Side-chain edits in a minibinder against a DinB family protein

The target was a DinB family protein from a Chloroflexota bacterium, and the sequence used may represent one domain of it. The site combined a flexible-looking loop, aromatic side chains and a helix bearing acidic residues.

Target sequence: MRSMVDHPSVRDRLAAAPAALASAAHAAPQEPPAPGEWTPTEIVRHLIAVEEEVWHRRLGQLQTEEHPRWRWVEPGQWLGAPGATLDDVLATYADLRASTLAILDDLGPDVWVRTGTHDTFGVLDVAGLMTVAADHDDEHLASLRR

Starting binder, 94 residues: LRERIRRSFTERLAKVRALYEEKSERYVEKKEELTEEEKEGLRERHAERREEREERLLGKYEAVLEEVEDEERFERAEAKLRRLAVAAAMGPPQ

Predicted starting complex, target first:
């Protein structure tokens, strides 16, 4: 089997995302690219919403439910702290991601083998769920770097 | 073995496309402040981004295929494709 050392761990990807997002968001134009499109601040507000409504919620369900079932969800933007600057929302996102990592570090081995089922995409365990989170971060990083 | 993975990818791509199109339609419909011309422009940009995302998924699929040499690696490839499909479907239409 090829060694996992040749690829960053999911935890490493998750831990690196706040700094990568901050760099990409500051480098991007701050105006909407076109009518109806999101600014970098709004993209980060979306990532905050997804962290709370999807990643933290589903990790909690794996801790408390034997086999949670998940439906398709479409979080918008986090509505808290109206008027927050880009730096403010980046800091909020980094704090939430630190909480996610703390949750992962505290999970017992019994939780790591539990699974949930997404109605559309099938079975996910903790590693699978967190891989989705890291890939989702990468999609938004790509959008910011455009 | 490769044919099974190809069929699985085709089915997942179709699901991702359908979810993205539905998401795009709902997003545009909620933009009451936009003119119909601006809404049409937004739909066109969403379609272009969907195509770009599909191209990236195809590239990741080809990379996963290079790792498949036996049944055990097939299971990992399937799980990886499933995760990619979920991630691609979850973002905003942008």
């Amino acid at each position: 089997m090829r060694s996992m050392v040749d690829h960053p761990s999911v935890r490493d990807r998750l831990a690196a995302a706040p700094a990568a997002l901050a760099s990409a968001a500051h480098a991007a134009p701050q105006e909407p690219p076109a009518p109806g499109e999101w600014t970098p601040t709004e993209i980060v507000r979306h990532l905050i919403a997804v962290e709370e409504e999807v990643w933290h919620r589903r990790l909690g369900q794996l801790q408390t439910e034997e086999h949670p079932r998940w439906r398709w969800v479409e979080p918008g933007q986090w509505l808290g702290a109206p008027g927050a600057t880009l730096d403010d929302v980046l800091a909020t996102y980094a704090d939430l991601r630190a909480s996610t990592l703390a949750i992962l570090d505290d999970l017992g081995p019994d939780v790591w083998v539990r699974t949930g089922t997404h109605d559309t995409f099938g079975v996910l365990d903790v590693a699978g769920l967190m891989t989705v989170a890291a890939d989702h971060d990468d999609e938004h990083l790509a959008s910011l770097r455009r | 073995l490769r044919e099974r993975i190809r069929r699985s990818f085709t089915e997942r791509l179709a699901k991702v496309r359908a979810l993205y199109e539905e998401k795009s339609e709902r997003y545009v419909e909620k933009k009451e402040e936009l003119t119909e011309e601006e809404k049409e422009g937004l739909r066109e940009r969403h379609a272009e981004r969907r195509e770009e995302r599909e191209e990236r998924l195809l590239g990741k699929y080809e990379a996963v295929l290079e790792e498949v040499e036996d049944e055990e690696r097939f299971e990992r490839a399937e799980a990886k494709l499933r995760r990619l499909a979920v991630a691609a479907a979850m973002g905003p239409p942008q």

The binder's first two helices met the target loop from Ala34 to Trp38 and formed salt bridges with target Glu37, Glu74 and Glu139. Its third helix lay against target Trp55, Trp72, Phe121 and Val132, and its tail reached target Trp38, His46 and His140.

All structures and binding outcomes here were computed, with no experimental measurements behind them. Each variant was made from, and compared with, the best design so far, called the template. Edited residues always belonged to the binder.

The first variant changed Ala89 to Glu and Met90 to Tyr in the third helix. Ala89 had touched target Trp72 and Phe121, and Met90 target Trp55 and Trp72. The pair was predicted to be harmless, and the template was kept. Glu89 hydrogen-bonded to target Trp72, Val73 and His118, while Tyr90 bonded to target His46 and Arg58 and lay among Val54, Trp55, Val73 and His136. The cost of stripping water from polar groups may have offset the new bonds.

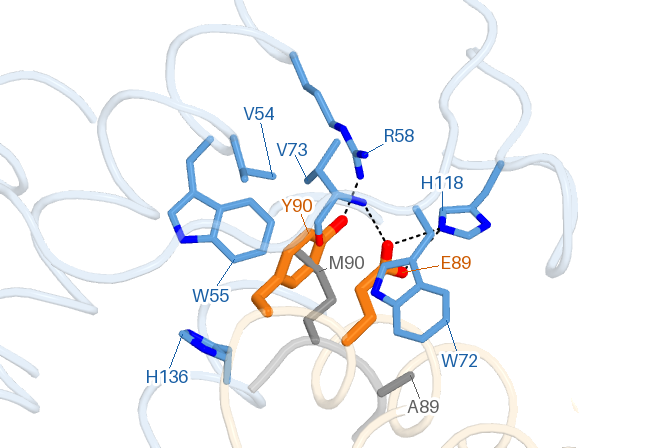
Met90 to Tyr and Ala89 to Glu near target Trp55, Arg58, Trp72 and His118, with old side chains gray, new ones orange and target residues blue. In every panel, a dashed line is a polar contact in that particular model; the text follows the consensus of the predictions, so the two can differ.

The next variant combined Lys31 to Gln, Leu34 to Gln, Lys60 to Asp and Ala85 to Trp. In the binder's loop, Lys31 had contacted target Gly36, and Leu34 both Pro35 and Gly36. Lys60 had no steady partner, and Ala85 grazed target Phe121. This set was computed to be unfavorable. The binder could not be placed reliably, leaving lost loop packing and crowding by tryptophan as untested explanations.

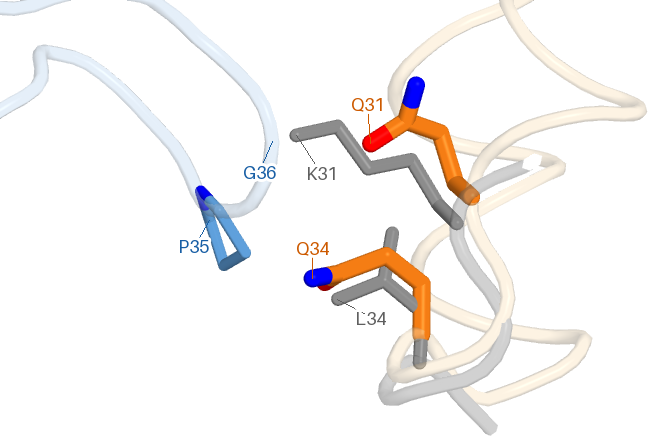
Leu34 to Gln and Lys31 to Gln beside target Pro35 and Gly36.

Leu42 to Lys was paired with Arg82 to Ala. Leu42, in the second helix, had rested against target Gly36 and Glu37, and Arg82, in the third, against target Phe121. By the model, this variant was far less likely to bind. No dependable complex emerged, and either edit could have removed needed packing.

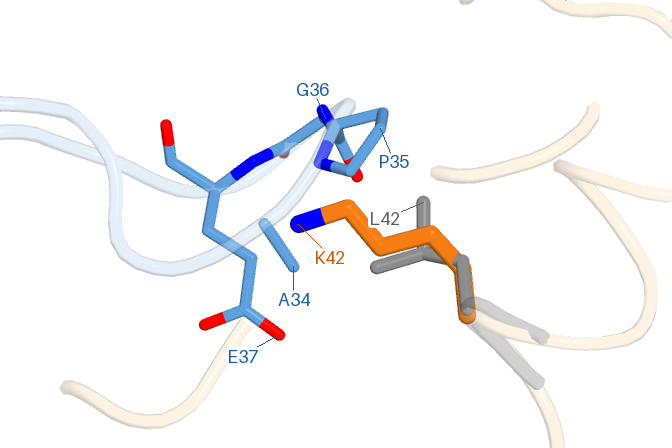
Leu42 to Lys near target Ala34 to Glu37, with the variant laid onto the template's pose.

Another variant changed Glu38 to Asp, where the second helix met target Pro35, and Ala89 to Tyr, beside target Trp72 and Phe121. The computed effect was neutral, and neither edit was retained. Asp38 still reached Pro35, Tyr89 only brushed Trp72, and binder Glu52 gained a salt bridge to target Arg146. The larger ring apparently found no extra surface to cover.

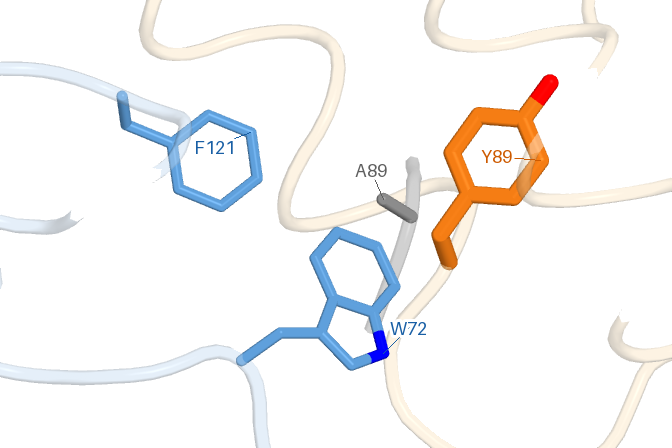
Ala89 to Tyr beside target Trp72 and Phe121.

Arg76 to Ala came with Gln94 to Tyr. Arg76, in the third helix, had no lasting target contact, while the terminal Gln94 lay against target Trp38 and hydrogen-bonded to its backbone. The variant was about as likely to bind as the template, by the model, and did not replace it. Tyr94 kept those interactions and also touched target Glu37, so it probably served much as glutamine had.

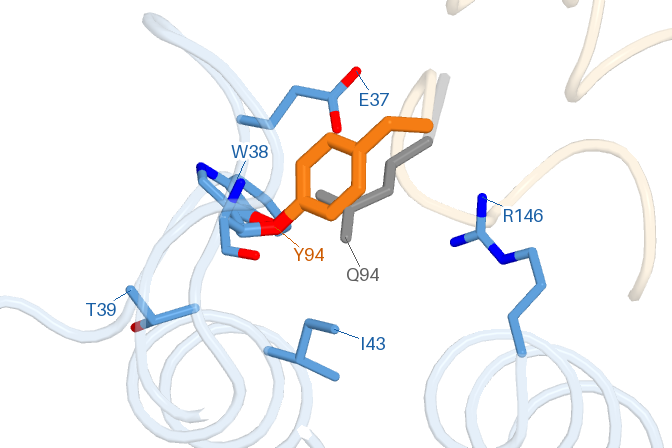
Gln94 to Tyr near target Glu37, Trp38 and Ile43.

At the end of the third helix, Met90 to Leu was combined with Gly91 to Ala. Met90 had contacted target Trp55 and Trp72, while Gly91 only skimmed target His46, His136 and His140. The pair was predicted to be helpful and entered the template. Leu90 kept both tryptophans and added His136, Ala91 settled against His140, and binder Glu52 paired with target Arg146. Leucine has less flexibility to lose than methionine, and alanine favors a helix more than glycine does, so either may have steadied this segment.

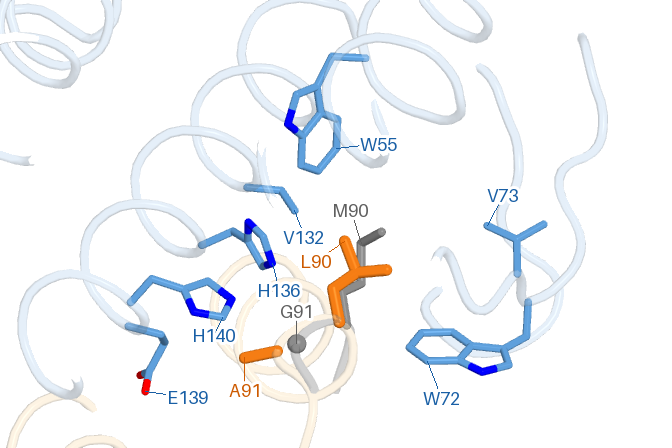
Met90 to Leu and Gly91 to Ala among target Trp55, Trp72, His136 and His140.

The following variant carried Arg53 to Asn, Ala89 to Phe, Pro92 to Val and Gln94 to Trp. Arg53 had formed a salt bridge from the second helix to target Glu139, and Ala89 had met target Trp72 and Phe121. Both tail residues had touched target Trp38, with Pro92 also reaching His46 and His140. The combination was computed to be unfavorable. The salt bridge disappeared, Val92 had no steady partner, and both new rings made only glancing contact. The penalty could have arisen at any of these positions.

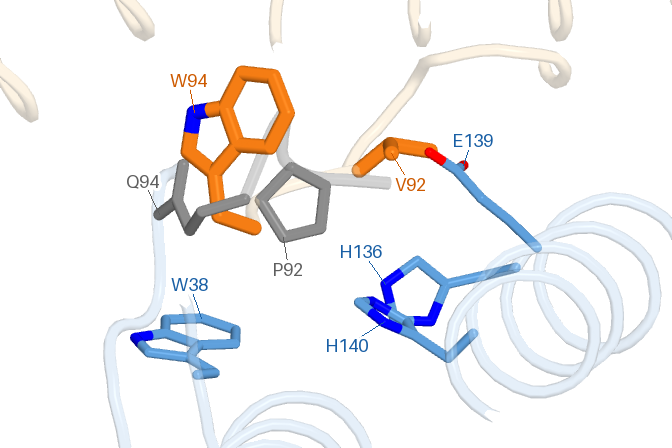
Pro92 to Val and Gln94 to Trp near target Trp38 and His140, with the old binder laid onto the new pose.

Glu38 to Arg was tested alone, at the position touching target Pro35. It was predicted to be very harmful, and the model found no convincing placement. Since aspartate had been tolerated in an earlier pair, charge reversal was a plausible cause, perhaps through repulsion within the arginine-rich second helix. The proline contact alone did not explain it.

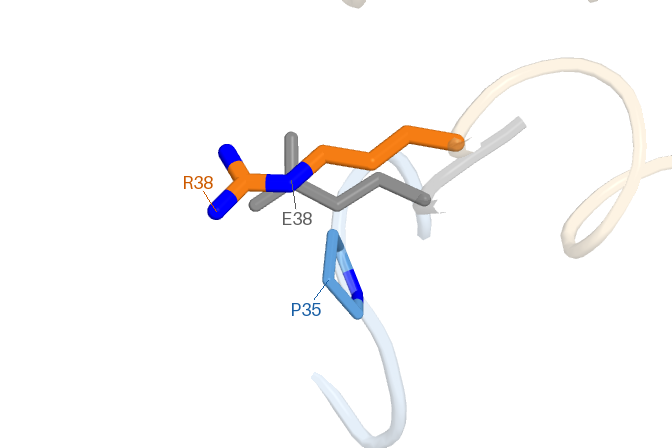
Glu38 to Arg beside target Pro35.

Arg82 to Tyr was also a single edit. In this template, the arginine hydrogen-bonded to the backbone of target Phe121 and Val123 and lay along Phe121 and Gly122. The model made this variant far less likely to bind. Tyr82 only grazed target Thr120 and Phe121, suggesting that a rigid ring could not replace a long side chain donating hydrogen bonds to backbone carbonyls.

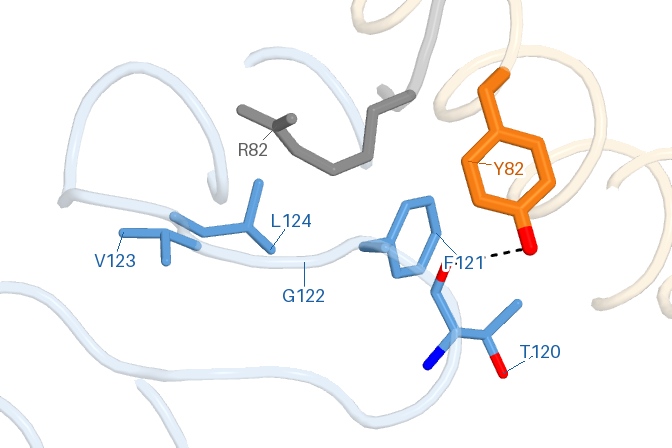
Arg82 to Tyr alongside target Thr120 to Leu124.

Lys31 to Glu was joined by His46 to Asp. Lys31 had lightly touched target Gly36, and the binder's His46, in the second helix, had no stable contact. Together they were computed to be strongly unfavorable, with no trustworthy bound structure. The old contacts offered little explanation, although added negative charge may have suited the acidic site poorly.

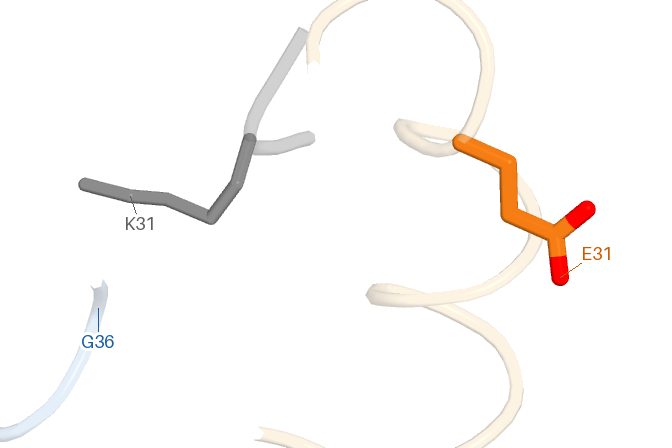
Lys31 to Glu near target Gly36, with the variant laid onto the template's pose.

Tyr27 to Leu and Arg53 to Lys were made together. Tyr27, in the first helix, had touched target Gly36 and hydrogen-bonded to its backbone, while Arg53 had lain against target Glu139 in a salt bridge. The pair was predicted to be highly harmful. Lys53 kept the salt bridge without the packing, whereas Leu27 lost steady contact altogether. Loss of tyrosine's reach and hydroxyl seemed the likelier cause, though it was not isolated.

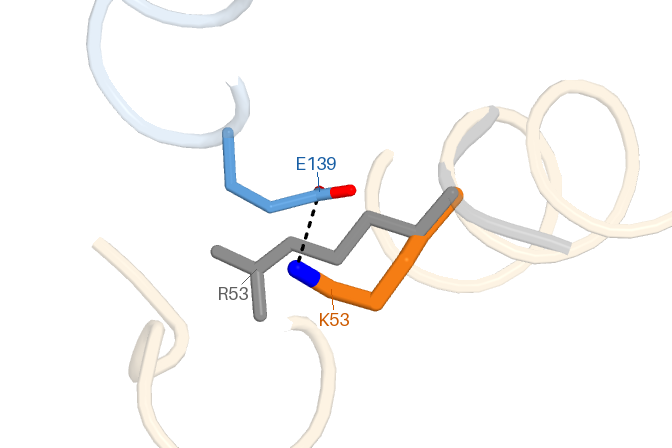
Arg53 to Lys beside target Glu139.

A further variant combined Tyr27 to Gln, Arg45 to Lys, Arg83 to Gln and Leu84 to Phe. Tyr27 had bonded to target Gly36, and Arg45 had paired with target Glu37. Arg83 had stretched across target Leu124, Gly128, Thr131 and Val132, while Leu84 brushed Asp135. Binding was far less likely, by the model. Gln27 lost contact, Lys45 gave up the salt bridge and touched target Ala34, and Gln83 no longer reached Leu124. Closer packing of Phe84 against Asp135 apparently did not compensate.

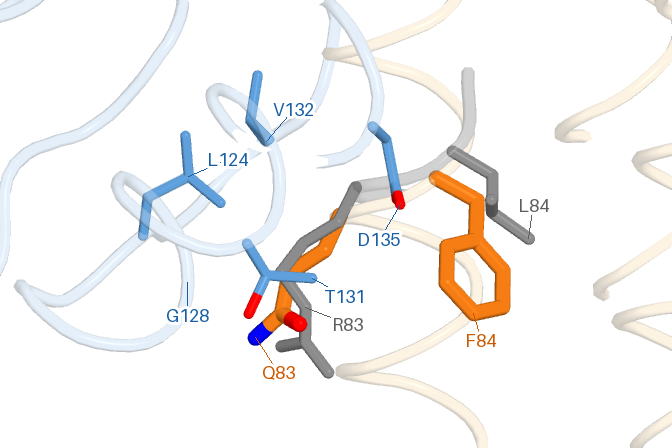
Arg83 to Gln and Leu84 to Phe near target Leu124, Thr131, Val132 and Asp135.

Glu38 to Ser and Ala85 to Gly shortened side chains that had rested on target Pro35 and Phe121, respectively. The variant was computed to be unfavorable. Both contacts became marginal, although binder Gln94 gained a hydrogen bond to target Ser143. Reduced packing or less stable helices could have accounted for the result.

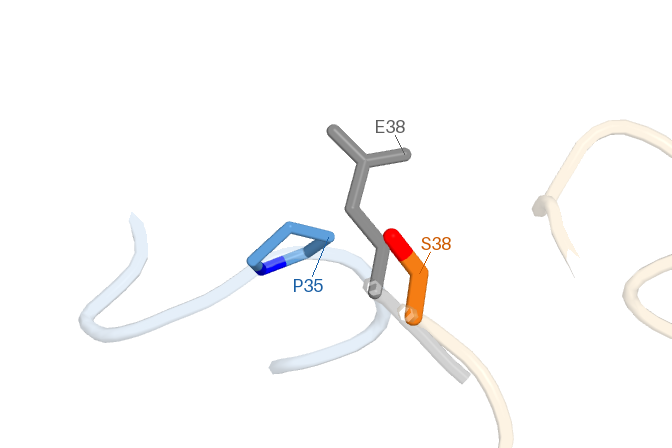
Glu38 to Ser beside target Pro35.

Arg45 to Glu was tried with Leu90 to Trp. Arg45 had formed a salt bridge with target Glu37 while sitting near target Arg146, and Leu90 had nestled among target Trp55, Trp72 and His136. The edits were predicted to be very harmful, and the binder's position was left uncertain. Repulsion from Glu37 and overfilling of the aromatic pocket were both plausible.

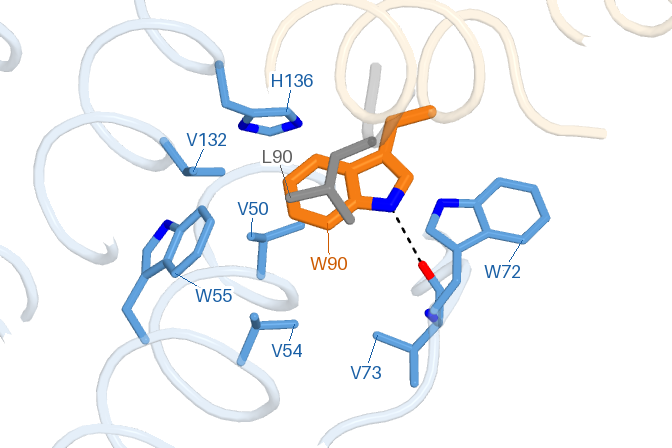
Leu90 to Trp among target Trp55, Trp72, Val132 and His136.

Val86 to Leu was paired with Pro92 to Gly. Val86, in the third helix, had touched target Phe121 and Val132, and Pro92 had touched target Trp38, His46 and His140. This variant was computed to be strongly favorable and became the template. Leu86 kept valine's partners and extended to target Trp72 and His118, while Gly92 made no steady contact. Leucine probably filled the hydrophobic space more fully, and glycine may have freed the tail, but their contributions were not separated.

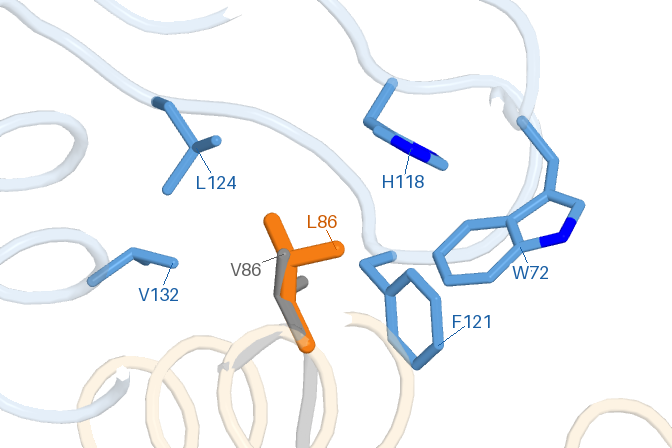
Val86 to Leu among target Trp72, His118, Phe121 and Val132.

Lys23 to His altered a first-helix residue that had leaned against target Glu74. The edit was predicted to be helpful and was carried forward. His23 retained that contact and added target Pro75. Lysine had formed no salt bridge there, so a compact ring may have offered better packing at little cost.

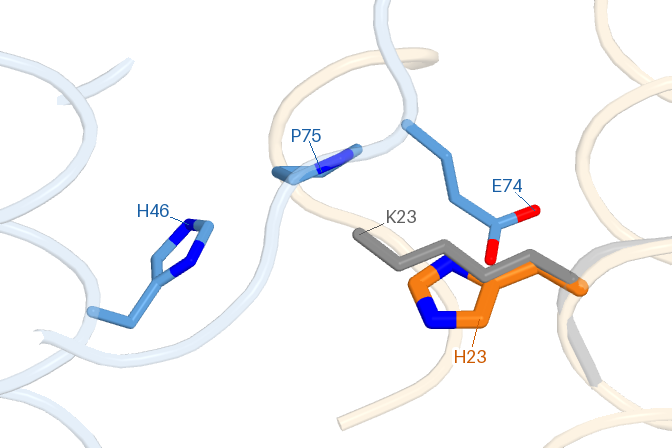
Lys23 to His near target His46, Glu74 and Pro75.

Another variant brought together Ile5 to Leu, Arg12 to Leu, Arg50 to Trp and Gln94 to Tyr. Ile5 and Arg50, in the first and second helices, had no steady partners, and Arg12 skimmed target Thr120 and Phe121. Gln94 had touched target Glu37 and Trp38, bonding to the latter's backbone. By the model, the variant was more likely to bind, and all four edits were kept. Tyr94 lay against target Trp38, His46 and His140, and its backbone bonded to Ser143, while the other new residues made little or no contact. Tyrosine here had earlier been part of a neutral pair, and it may now have profited from the surface vacated by binder Pro92, though the accompanying edits could also have contributed.

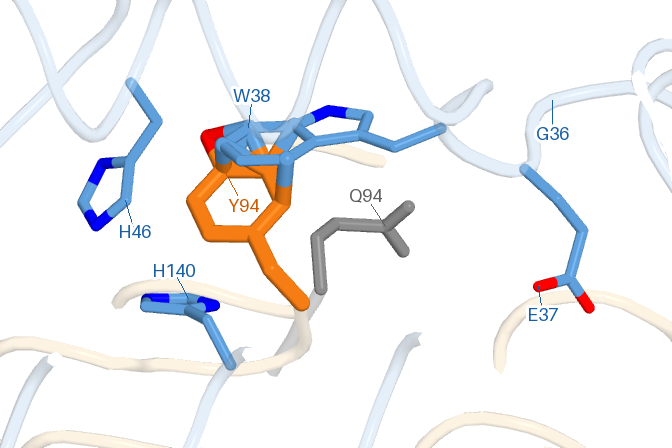
Gln94 to Tyr among target Trp38, His46 and His140.

This was the best design overall, far more likely to bind than the starting binder, by the model. It carried Leu5, Leu12, His23, Trp50, Leu86, Leu90, Ala91, Gly92 and Tyr94.

Final binder sequence: LRERLRRSFTELLAKVRALYEEHSERYVEKKEELTEEEKEGLRERHAERWEEREERLLGKYEAVLEEVEDEERFERAEAKLRRLALAAALAGPY

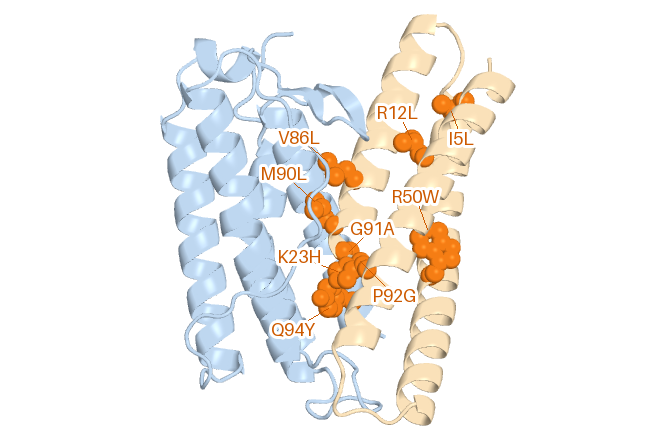
The whole final complex, with the target pale blue, the binder pale orange and side chains that differ from the start as orange spheres.

The predictions favored a third helix presenting leucines at binder positions 86 and 90 to target Trp55, Trp72, Phe121 and Val132, with alanines at 85, 87, 89 and 91 around them. They also favored histidine at 23 near target Glu74, and a tail with glycine at 92 and tyrosine at 94. Around this core, the preferred designs kept Arg82 for the backbone of target Phe121, Tyr27 for that of Gly36, and Leu34, Leu42 and an acidic residue at 38 against the target loop. Binder Arg45 and Arg49 paired with target Glu37, and Arg53 and Arg56 with target Glu139.

The clearest edits to avoid, by the predictions, were Glu38 to Arg and Arg82 to Tyr, each tested alone. Combined edits argued less directly against replacing Tyr27 or Arg45, adding acidic residues at binder positions 31, 45 or 46, and placing tryptophan at 85 or 90. No variant with a larger side chain at 89 gave a predicted gain.